A histidine on a β-strand, flanked by other histidines and small hydrophobic residues, marked the binding site on the target, an IS200/IS605 family transposase from Luteolibacter. The binder was a 124-residue nanobody, numbered here sequentially rather than by an antibody scheme. All structures and effects on binding came from computation, not experiment.

Target sequence: MPSTHLALHIHVVFSTKDRQPLIHANWRDRLHAYLGGVAKQLEVVPEAIGGVADHVHLLLGIPATVALAPVVRGIKAVSSRWVHEEIGLTKFSWQEGYGAVSVSLPTADG

Starting nanobody: QVQLQESGGGLEQAGDSLRLSCAASGLTSGIYVLGWFRQAPGKEREFVAYILSPFGAIYYTNSVKGRFTISRDNAKNTVYLQMNSLKPEDTAVYYCARLDIPLYGSPRPGLSYWGQGTQVTVSS

In silico complex, binder last:
Amino acid sequence: MPSTHLALHIHVVFSTKDRQPLIHANWRDRLHAYLGGVAKQLEVVPEAIGGVADHVHLLLGIPATVALAPVVRGIKAVSSRWVHEEIGLTKFSWQEGYGAVSVSLPTADG
Amino acid sequence: QVQLQESGGGLEQAGDSLRLSCAASGLTSGIYVLGWFRQAPGKEREFVAYILSPFGAIYYTNSVKGRFTISRDNAKNTVYLQMNSLKPEDTAVYYCARLDIPLYGSPRPGLSYWGQGTQVTVSS
Repeated sequence: MPSTHLALHIHVVFSTKDRQPLIHANWRDRLHAYLGGVAKQLEVVPEAIGGVADHVHLLLGIPATVALAPVVRGIKAVSSRWVHEEIGLTKFSWQEGYGAVSVSLPTADG
Repeated sequence: QVQLQESGGGLEQAGDSLRLSCAASGLTSGIYVLGWFRQAPGKEREFVAYILSPFGAIYYTNSVKGRFTISRDNAKNTVYLQMNSLKPEDTAVYYCARLDIPLYGSPRPGLSYWGQGTQVTVSS
């Protein structure tokens, strides 16, 4: 069965618990790479990923038939476990909730 | 290079309004957020509002929704923060910032650019 050629482009943002600046620069790029890997395992396309010490931004290509909430929940759960196990920061957790907005592909007036 | 300069800070009374401006220059293309962060005394820096470029999506932190409005004048390369119904808890240094969101798989790290900050003080 062919995948739909239509995908939603969704900007997702979520932050560390109480916006604590826990995502230190020396492992931040590793976290962003890991988030993208988890997204791929959940059958979504990581288009752009960034952030600072207290939050992350993900631009995801999501098939129109995929519900966003389970995807974000999975990304948060798996990445929190990764931070505990690989980074060793056992106090790390994400804040409950996330922001999301669907966006269109960039236009030429960029 | 990317340069950001804030203006418009000051002393206000609770319930008043204030408009901050951020003159941006040297903006390069890419996916980024451009907007406002603040840091109150003794607290961590937090985002306030930003615009996702080039898509135009706007985000607000919950404590300012309905009171603050972010906008951008592309012709002037200026981002504004209209702050209405000010409260003492809005007292902070407000920073204009650009945070890059790199394409996934890119070898380049995301860069951030920050203005010098402008003080907003709201007395009861």

That histidine, target His57, lay against binder Val33, Tyr50 and Ile101, one from each CDR loop. Each variant was made from the parent, the best design at the time, and compared with it.

With F55Y+D100E+P102V, the complex was predicted to hold about as well as before, and the parent stayed. Binder Phe55 in CDR2 had rested on target Leu59 and Val103 through Pro106. In the binder's CDR3, Asp100 had lacked a steady contact, while Pro102 shared a backbone hydrogen bond with target Ile49. The variant could not be placed reliably, so contacts did not explain the tie.

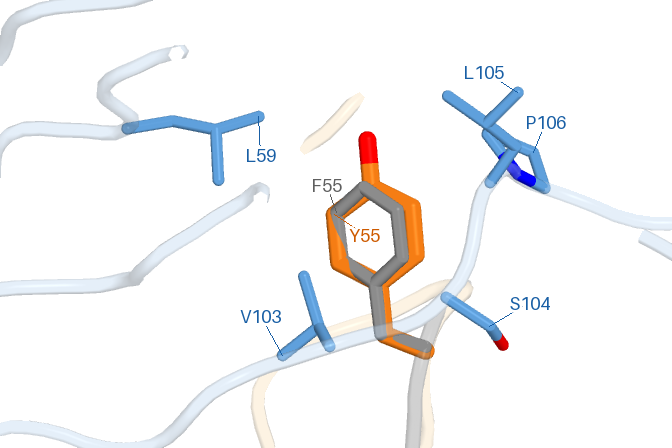
F55Y laid onto the parent's pose by target Leu59 and Val103 through Pro106, with the old side chain gray, the new one orange and target residues blue. Throughout, dashed lines are the polar contacts of just the one model drawn; the description keeps to bonds found in a majority of the models.

Variant V33F was annotated as lowering predicted affinity and was dropped. Binder Val33 in CDR1 had leaned on target His57. No dependable pose emerged, but a phenyl ring may have been too bulky for the valine's space.

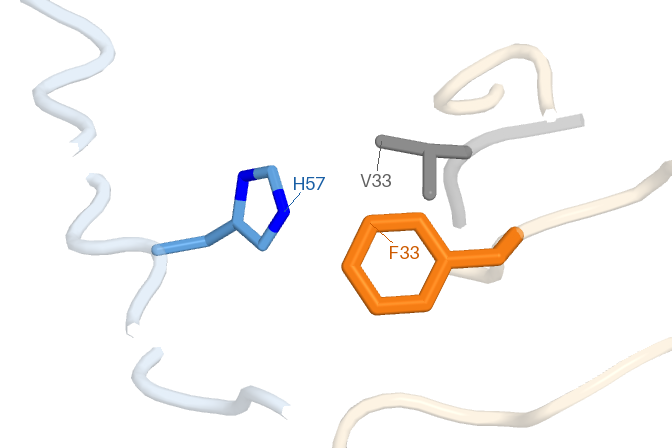
V33F beside target His57.

Y50L+P102M+L103H was evaluated for modelled binding, and the call was unfavorable. The binder gave up the CDR2 ring lying on target His57, the rigid proline bonded to target Ile49, and a leucine that only grazed target Glu47 and Ala48. The new arrangement was uncertain, and no single mutation could be blamed.

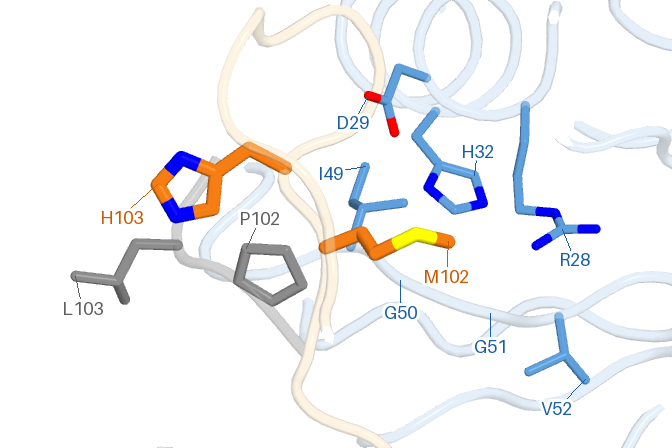
L103H and P102M laid onto the parent's pose near target His32 and Ile49 through Val52.

The Y50I change seemed to hurt predicted binding. It replaced the binder's aromatic contact with target His57 by a branched aliphatic side chain. The pose was unresolved, but the loss suggested that hydrophobicity alone could not substitute for a flat ring.

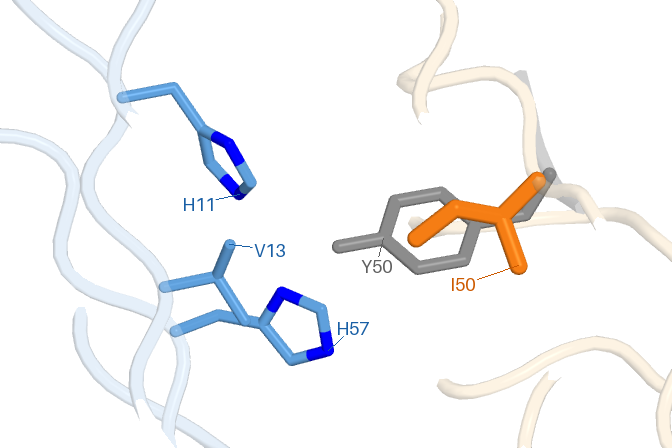
Y50I laid onto the parent's pose by target His11, Val13 and His57.

The computed outcome of F55Y+Y59D+Y104L was a less stable complex. Binder Tyr59 had hydrogen-bonded to target His11 and touched target Val101. Binder Tyr104 had nestled between helix and strand, bonding to the backbone of target Ala33 and Gly37. Losing both rings was a plausible cause, though combined mutations and an unsettled pose left this open.

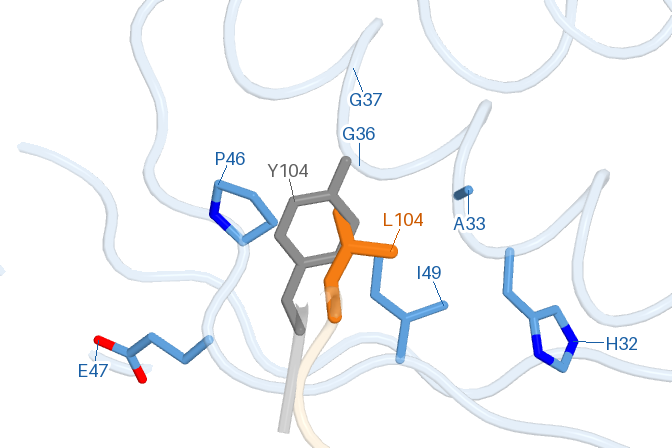
Y104L laid onto the parent's pose among target Ala33, Gly36, Gly37, Pro46 and Ile49.

The comment on Y50V was that it seemed to hurt modelled binding. Valine, smaller still than isoleucine, likewise gave no trustworthy pose. It probably could not cover target His57 as the binder's tyrosine had.

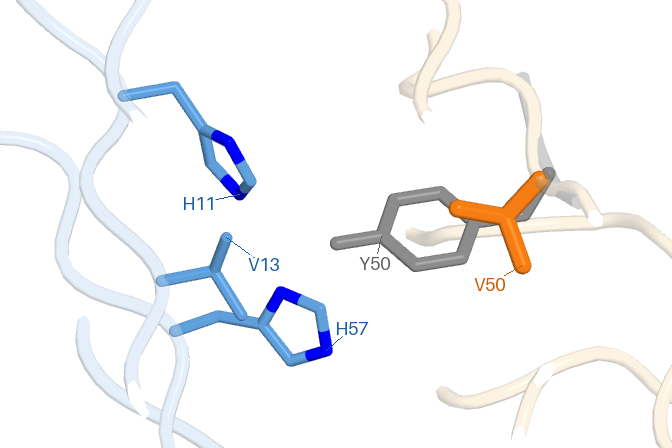
Y50V laid onto the parent's pose by target His11, Val13 and His57.

Owing to I101N, the complex was predicted to weaken. Binder Ile101 in CDR3 had fitted against target Ala48, Ile49 and His57. The asparagine's position was unclear, but burying a polar amide in this largely nonpolar spot was probably costly.

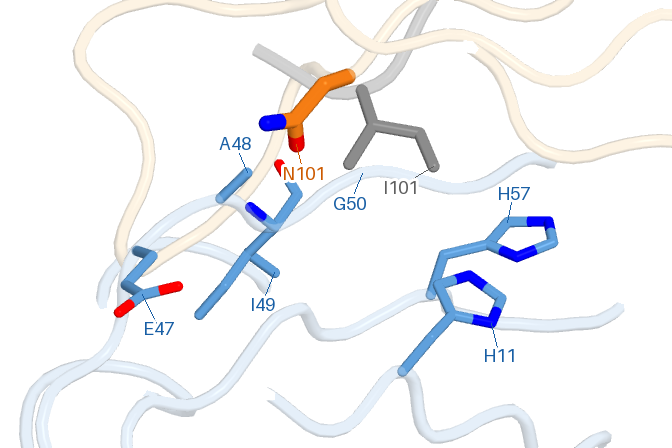
I101N laid onto the parent's pose near target Ala48, Ile49 and His57.

Variant Y50F was annotated as enhancing predicted affinity and became the parent. Binder Phe50 lay against target His57 just as the tyrosine had. Keeping the ring fitted the earlier aliphatic losses, although the unchanged contact did not explain why removing the hydroxyl helped.

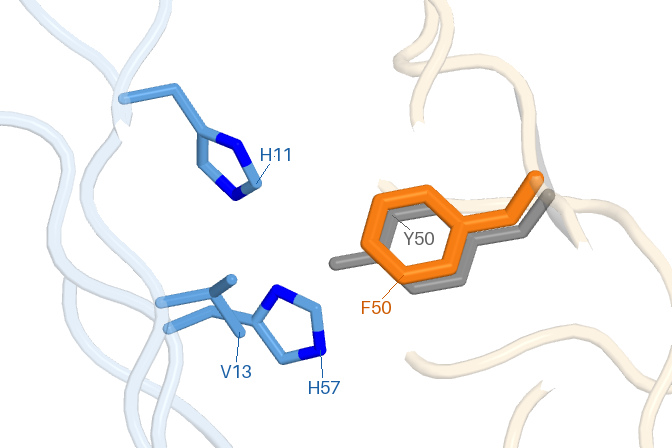
Y50F beside target His11, Val13 and His57.

L52S was evaluated next, and the call on predicted binding was strongly unfavorable. Binder Leu52 in CDR2 had covered target His11. No reliable pose was found, but a small, polar serine presumably offered too little surface for that ring.

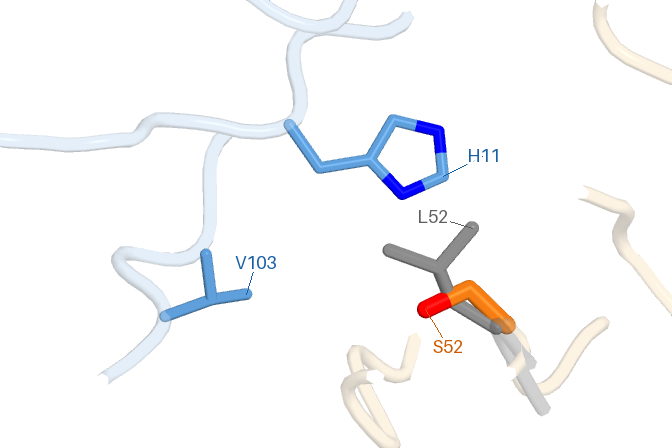
L52S near target His11 and Val103.

The L99E change seemed to help computed binding and was carried forward. Binder Leu99 in CDR3 had touched only target Val52. Glutamate kept that contact and added hydrogen bonds to target His55 and His57. A carboxylate is a good partner for histidine, which likely outweighed binder Tyr59 losing touch with target Val13.

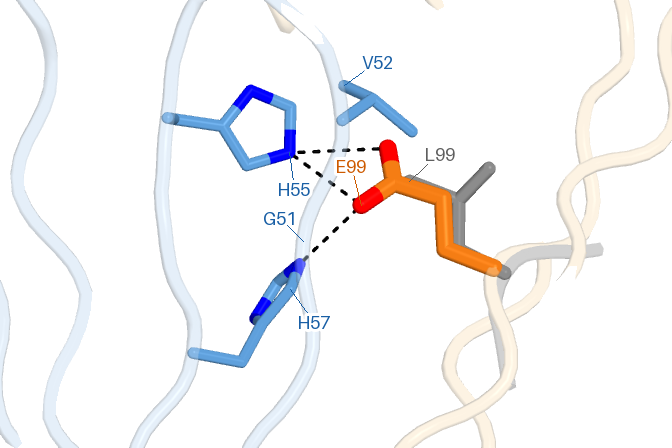
L99E among target Gly51, Val52, His55 and His57.

The predicted outcome of I101L was a destabilized complex. Binder Leu101 still reached target His57 but lost isoleucine's contacts with target Ala48 and Ile49. As the two side chains are isomers, the position of the branch apparently mattered.

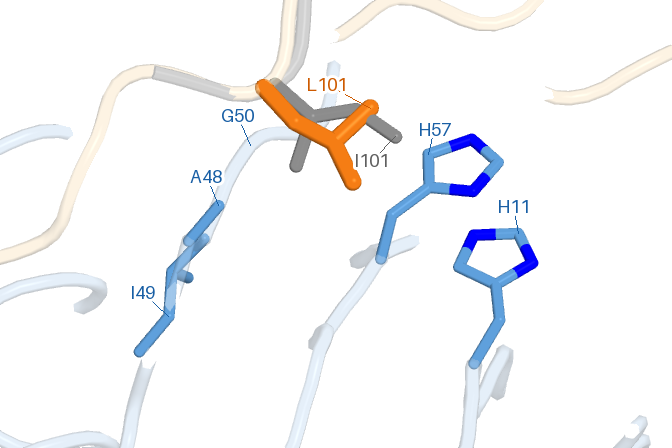
I101L near target Ala48, Ile49 and His57.

The comment on F50H+I101W+L103F was that it seemed to hurt predicted binding badly. The binder gained a polar ring where it had faced target His57, and bulkier side chains where it had run along target Glu47 to Ile49. Tryptophan may have overfilled the isoleucine's niche, but the mutations were not separated and the pose was undetermined.

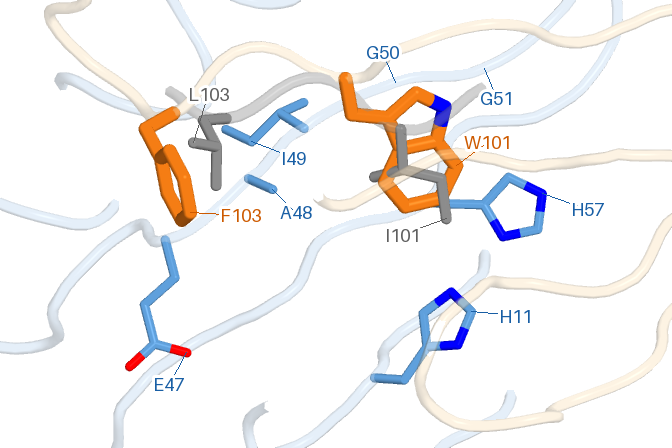
I101W and L103F near target Glu47 through Gly51 and His57.

Owing to P102E, the modelled complex weakened sharply. Binder Glu102 retained the backbone hydrogen bond with target Ile49, so contacts did not account for the drop. Proline may have held CDR3 in shape, or the new charge may have been poorly accommodated.

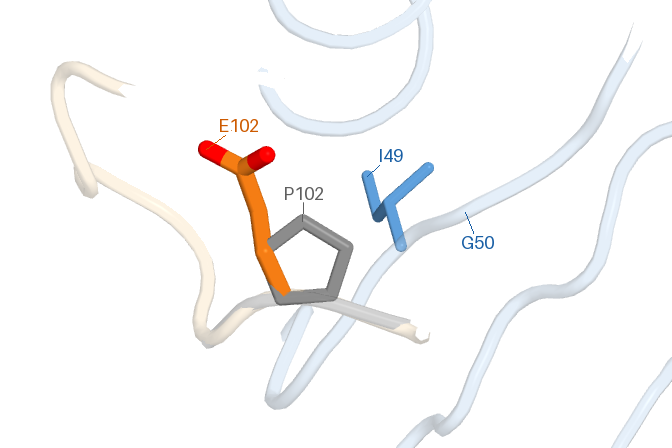
P102E beside target Ile49 and Gly50.

Variant F55I+Y59W+L103A was annotated as greatly lowering predicted affinity. Binder Ile55 kept target Val103 but lost target Leu59 and Leu105. Binder Trp59 spread onto target Val13, Gly99 and Ala100 and still bonded to the side chain of target His11, though no longer to its backbone. Binder Ala103 remained peripheral. The lost packing or backbone bond may have outweighed tryptophan's wider reach.

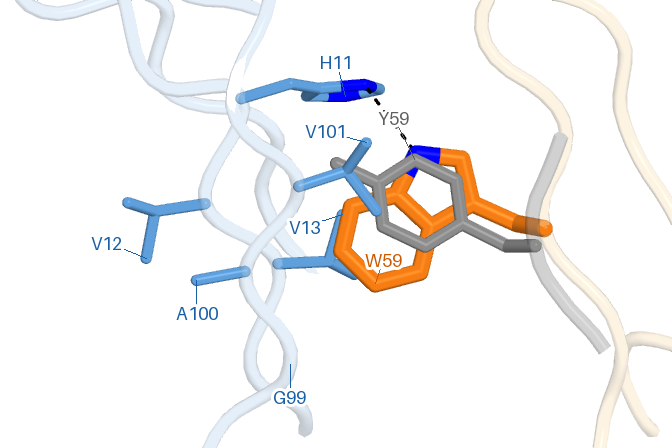
Y59W by target His11 through Val13 and Gly99 through Val101.

G110T was evaluated for its effect on predicted binding, and the call was neutral, so the parent stayed. Binder Gly110 in CDR3 had no lasting contact, whereas threonine reached target Gly50. That small addition apparently counted for little.

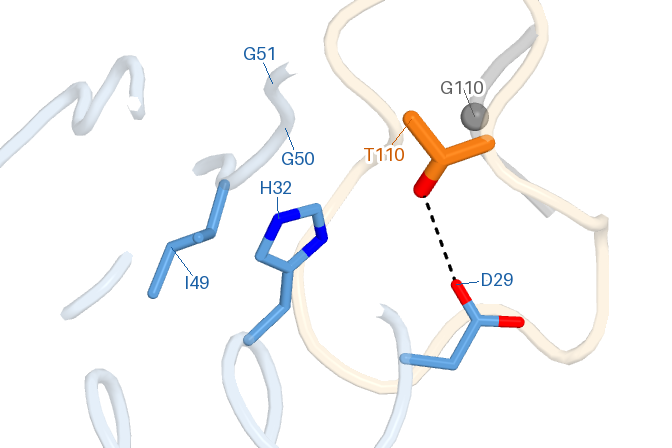
G110T near target Ile49, Gly50 and Gly51.

The F50H+A57F+P102W change seemed to hurt modelled binding. Binder His50 hydrogen-bonded to target His55 and His57. Binder Phe57 covered target His11, Val101 and Val103, where alanine had only brushed the valines, and binder Trp102 reached target His32 and Ala33. However, the pose shifted, parting binder Phe37, Glu46 and Phe55 from target His55, Arg19 and Leu105, respectively. It also brought binder Lys65 near the like-charged target Arg19. These costs may have exceeded the gains.

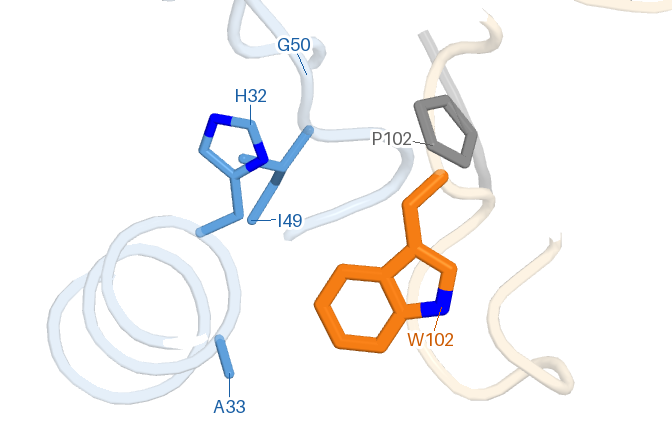
P102W among target His32, Ala33, Ile49 and Gly50.

The computed outcome of L52I+F55L+G110Y was a less stable complex. Binder Ile52 and Leu55 kept their predecessors' partners, binder Tyr110 lay along target Gly50 to Val52, and the binder's framework Phe47 met target Val13, His55 and His57. Meanwhile, binder Tyr59 lost a hydrogen bond to target His11 and its packing against target His11 and Val101. That was a possible cause, though not traceable to one mutation.

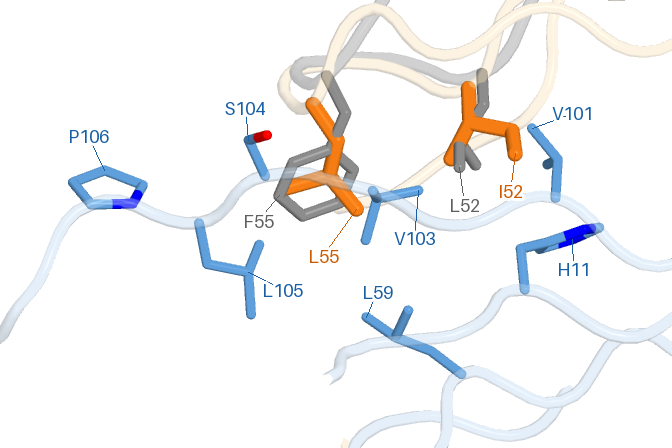
F55L and L52I near target His11, Leu59, Val103 and Leu105.

The comment on F50Y+L52I+F55Y was that it seemed to help predicted binding greatly, and it became the parent. The restored binder Tyr50 kept target His57 while touching and hydrogen-bonding to target His11, where binder Tyr59 gave up similar contacts. Binder Ile52 added target Val101, binder Tyr55 added target Pro106, and binder Phe47 settled on target Val13, His55 and His57. Since phenylalanine had earlier beaten tyrosine at binder position 50, the hydroxyl's value may have depended on its neighbors. The gain belonged to the set.

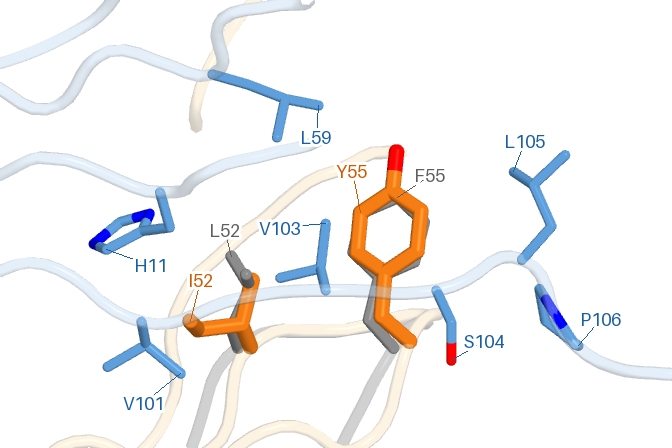
F55Y and L52I near target His11, Leu59, Val101 and Val103 through Pro106.

Owing to I52N, the complex was predicted to weaken severely. Binder Asn52 stayed against target His11 and even hydrogen-bonded to it, but lost target Val101. Binder Phe47 also left target Val13 and His57, and binder Glu44 left target Arg19. As with serine, a polar group seemed a poor substitute for hydrophobic bulk here.

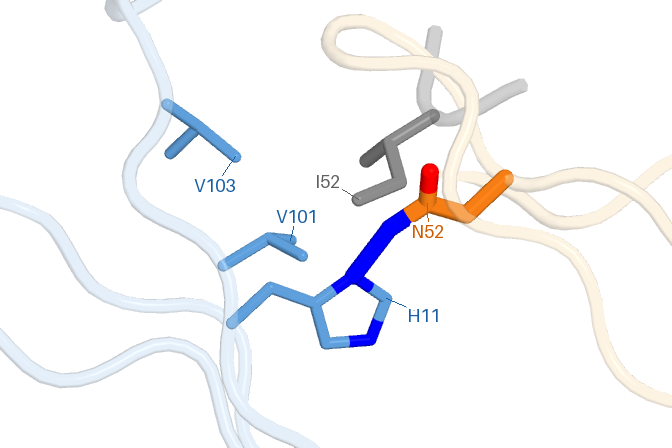
I52N near target His11, Val101 and Val103.

The best design overall was the one produced by F50Y+L52I+F55Y. It differed from the start by L52I+F55Y+L99E, position 50 having returned to tyrosine. Its interface was modelled with confidence, and its predicted binding was far better than the starting nanobody's.

Final nanobody: QVQLQESGGGLEQAGDSLRLSCAASGLTSGIYVLGWFRQAPGKEREFVAYIISPYGAIYYTNSVKGRFTISRDNAKNTVYLQMNSLKPEDTAVYYCAREDIPLYGSPRPGLSYWGQGTQVTVSS

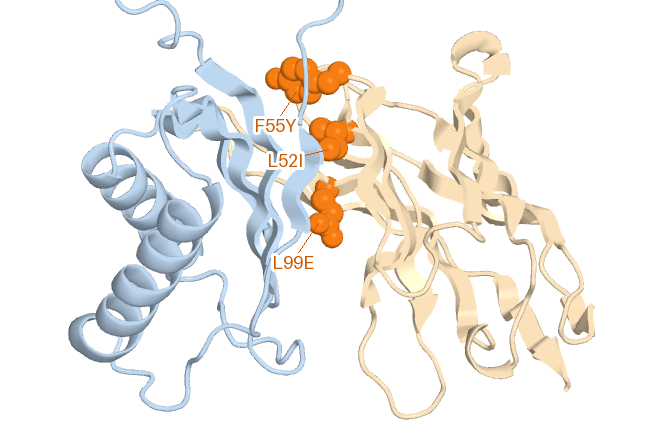
The whole final complex, with the target pale blue, the binder pale orange and side chains that differ from the start as orange spheres.

Overall, the predictions favored a binder that surrounded the target's histidines with complementary side chains: an aromatic Tyr or Phe at position 50 against target His57, Glu99 hydrogen-bonding to target His55 and His57, and a hydrophobic Ile or Leu at position 52 over target His11. The binder's framework Phe37 and Phe47 completed that cover. Along target Ala48 and Ile49, they favored binder Ile101 for its shape and Pro102 at the backbone pairing. The best design also placed binder Tyr55 on the hydrophobic patch around target Leu105, binder Tyr59 on target Val101 and binder Tyr104 against the target helix, although none of these was tested alone.

The predictions disfavored, on the binder, a bulky ring at position 33, aliphatic residues at 50, small polar residues at 52, asparagine or even leucine at 101, and glutamate at 102. Larger side chains that added contacts while established ones were lost tended to come with weaker predicted binding.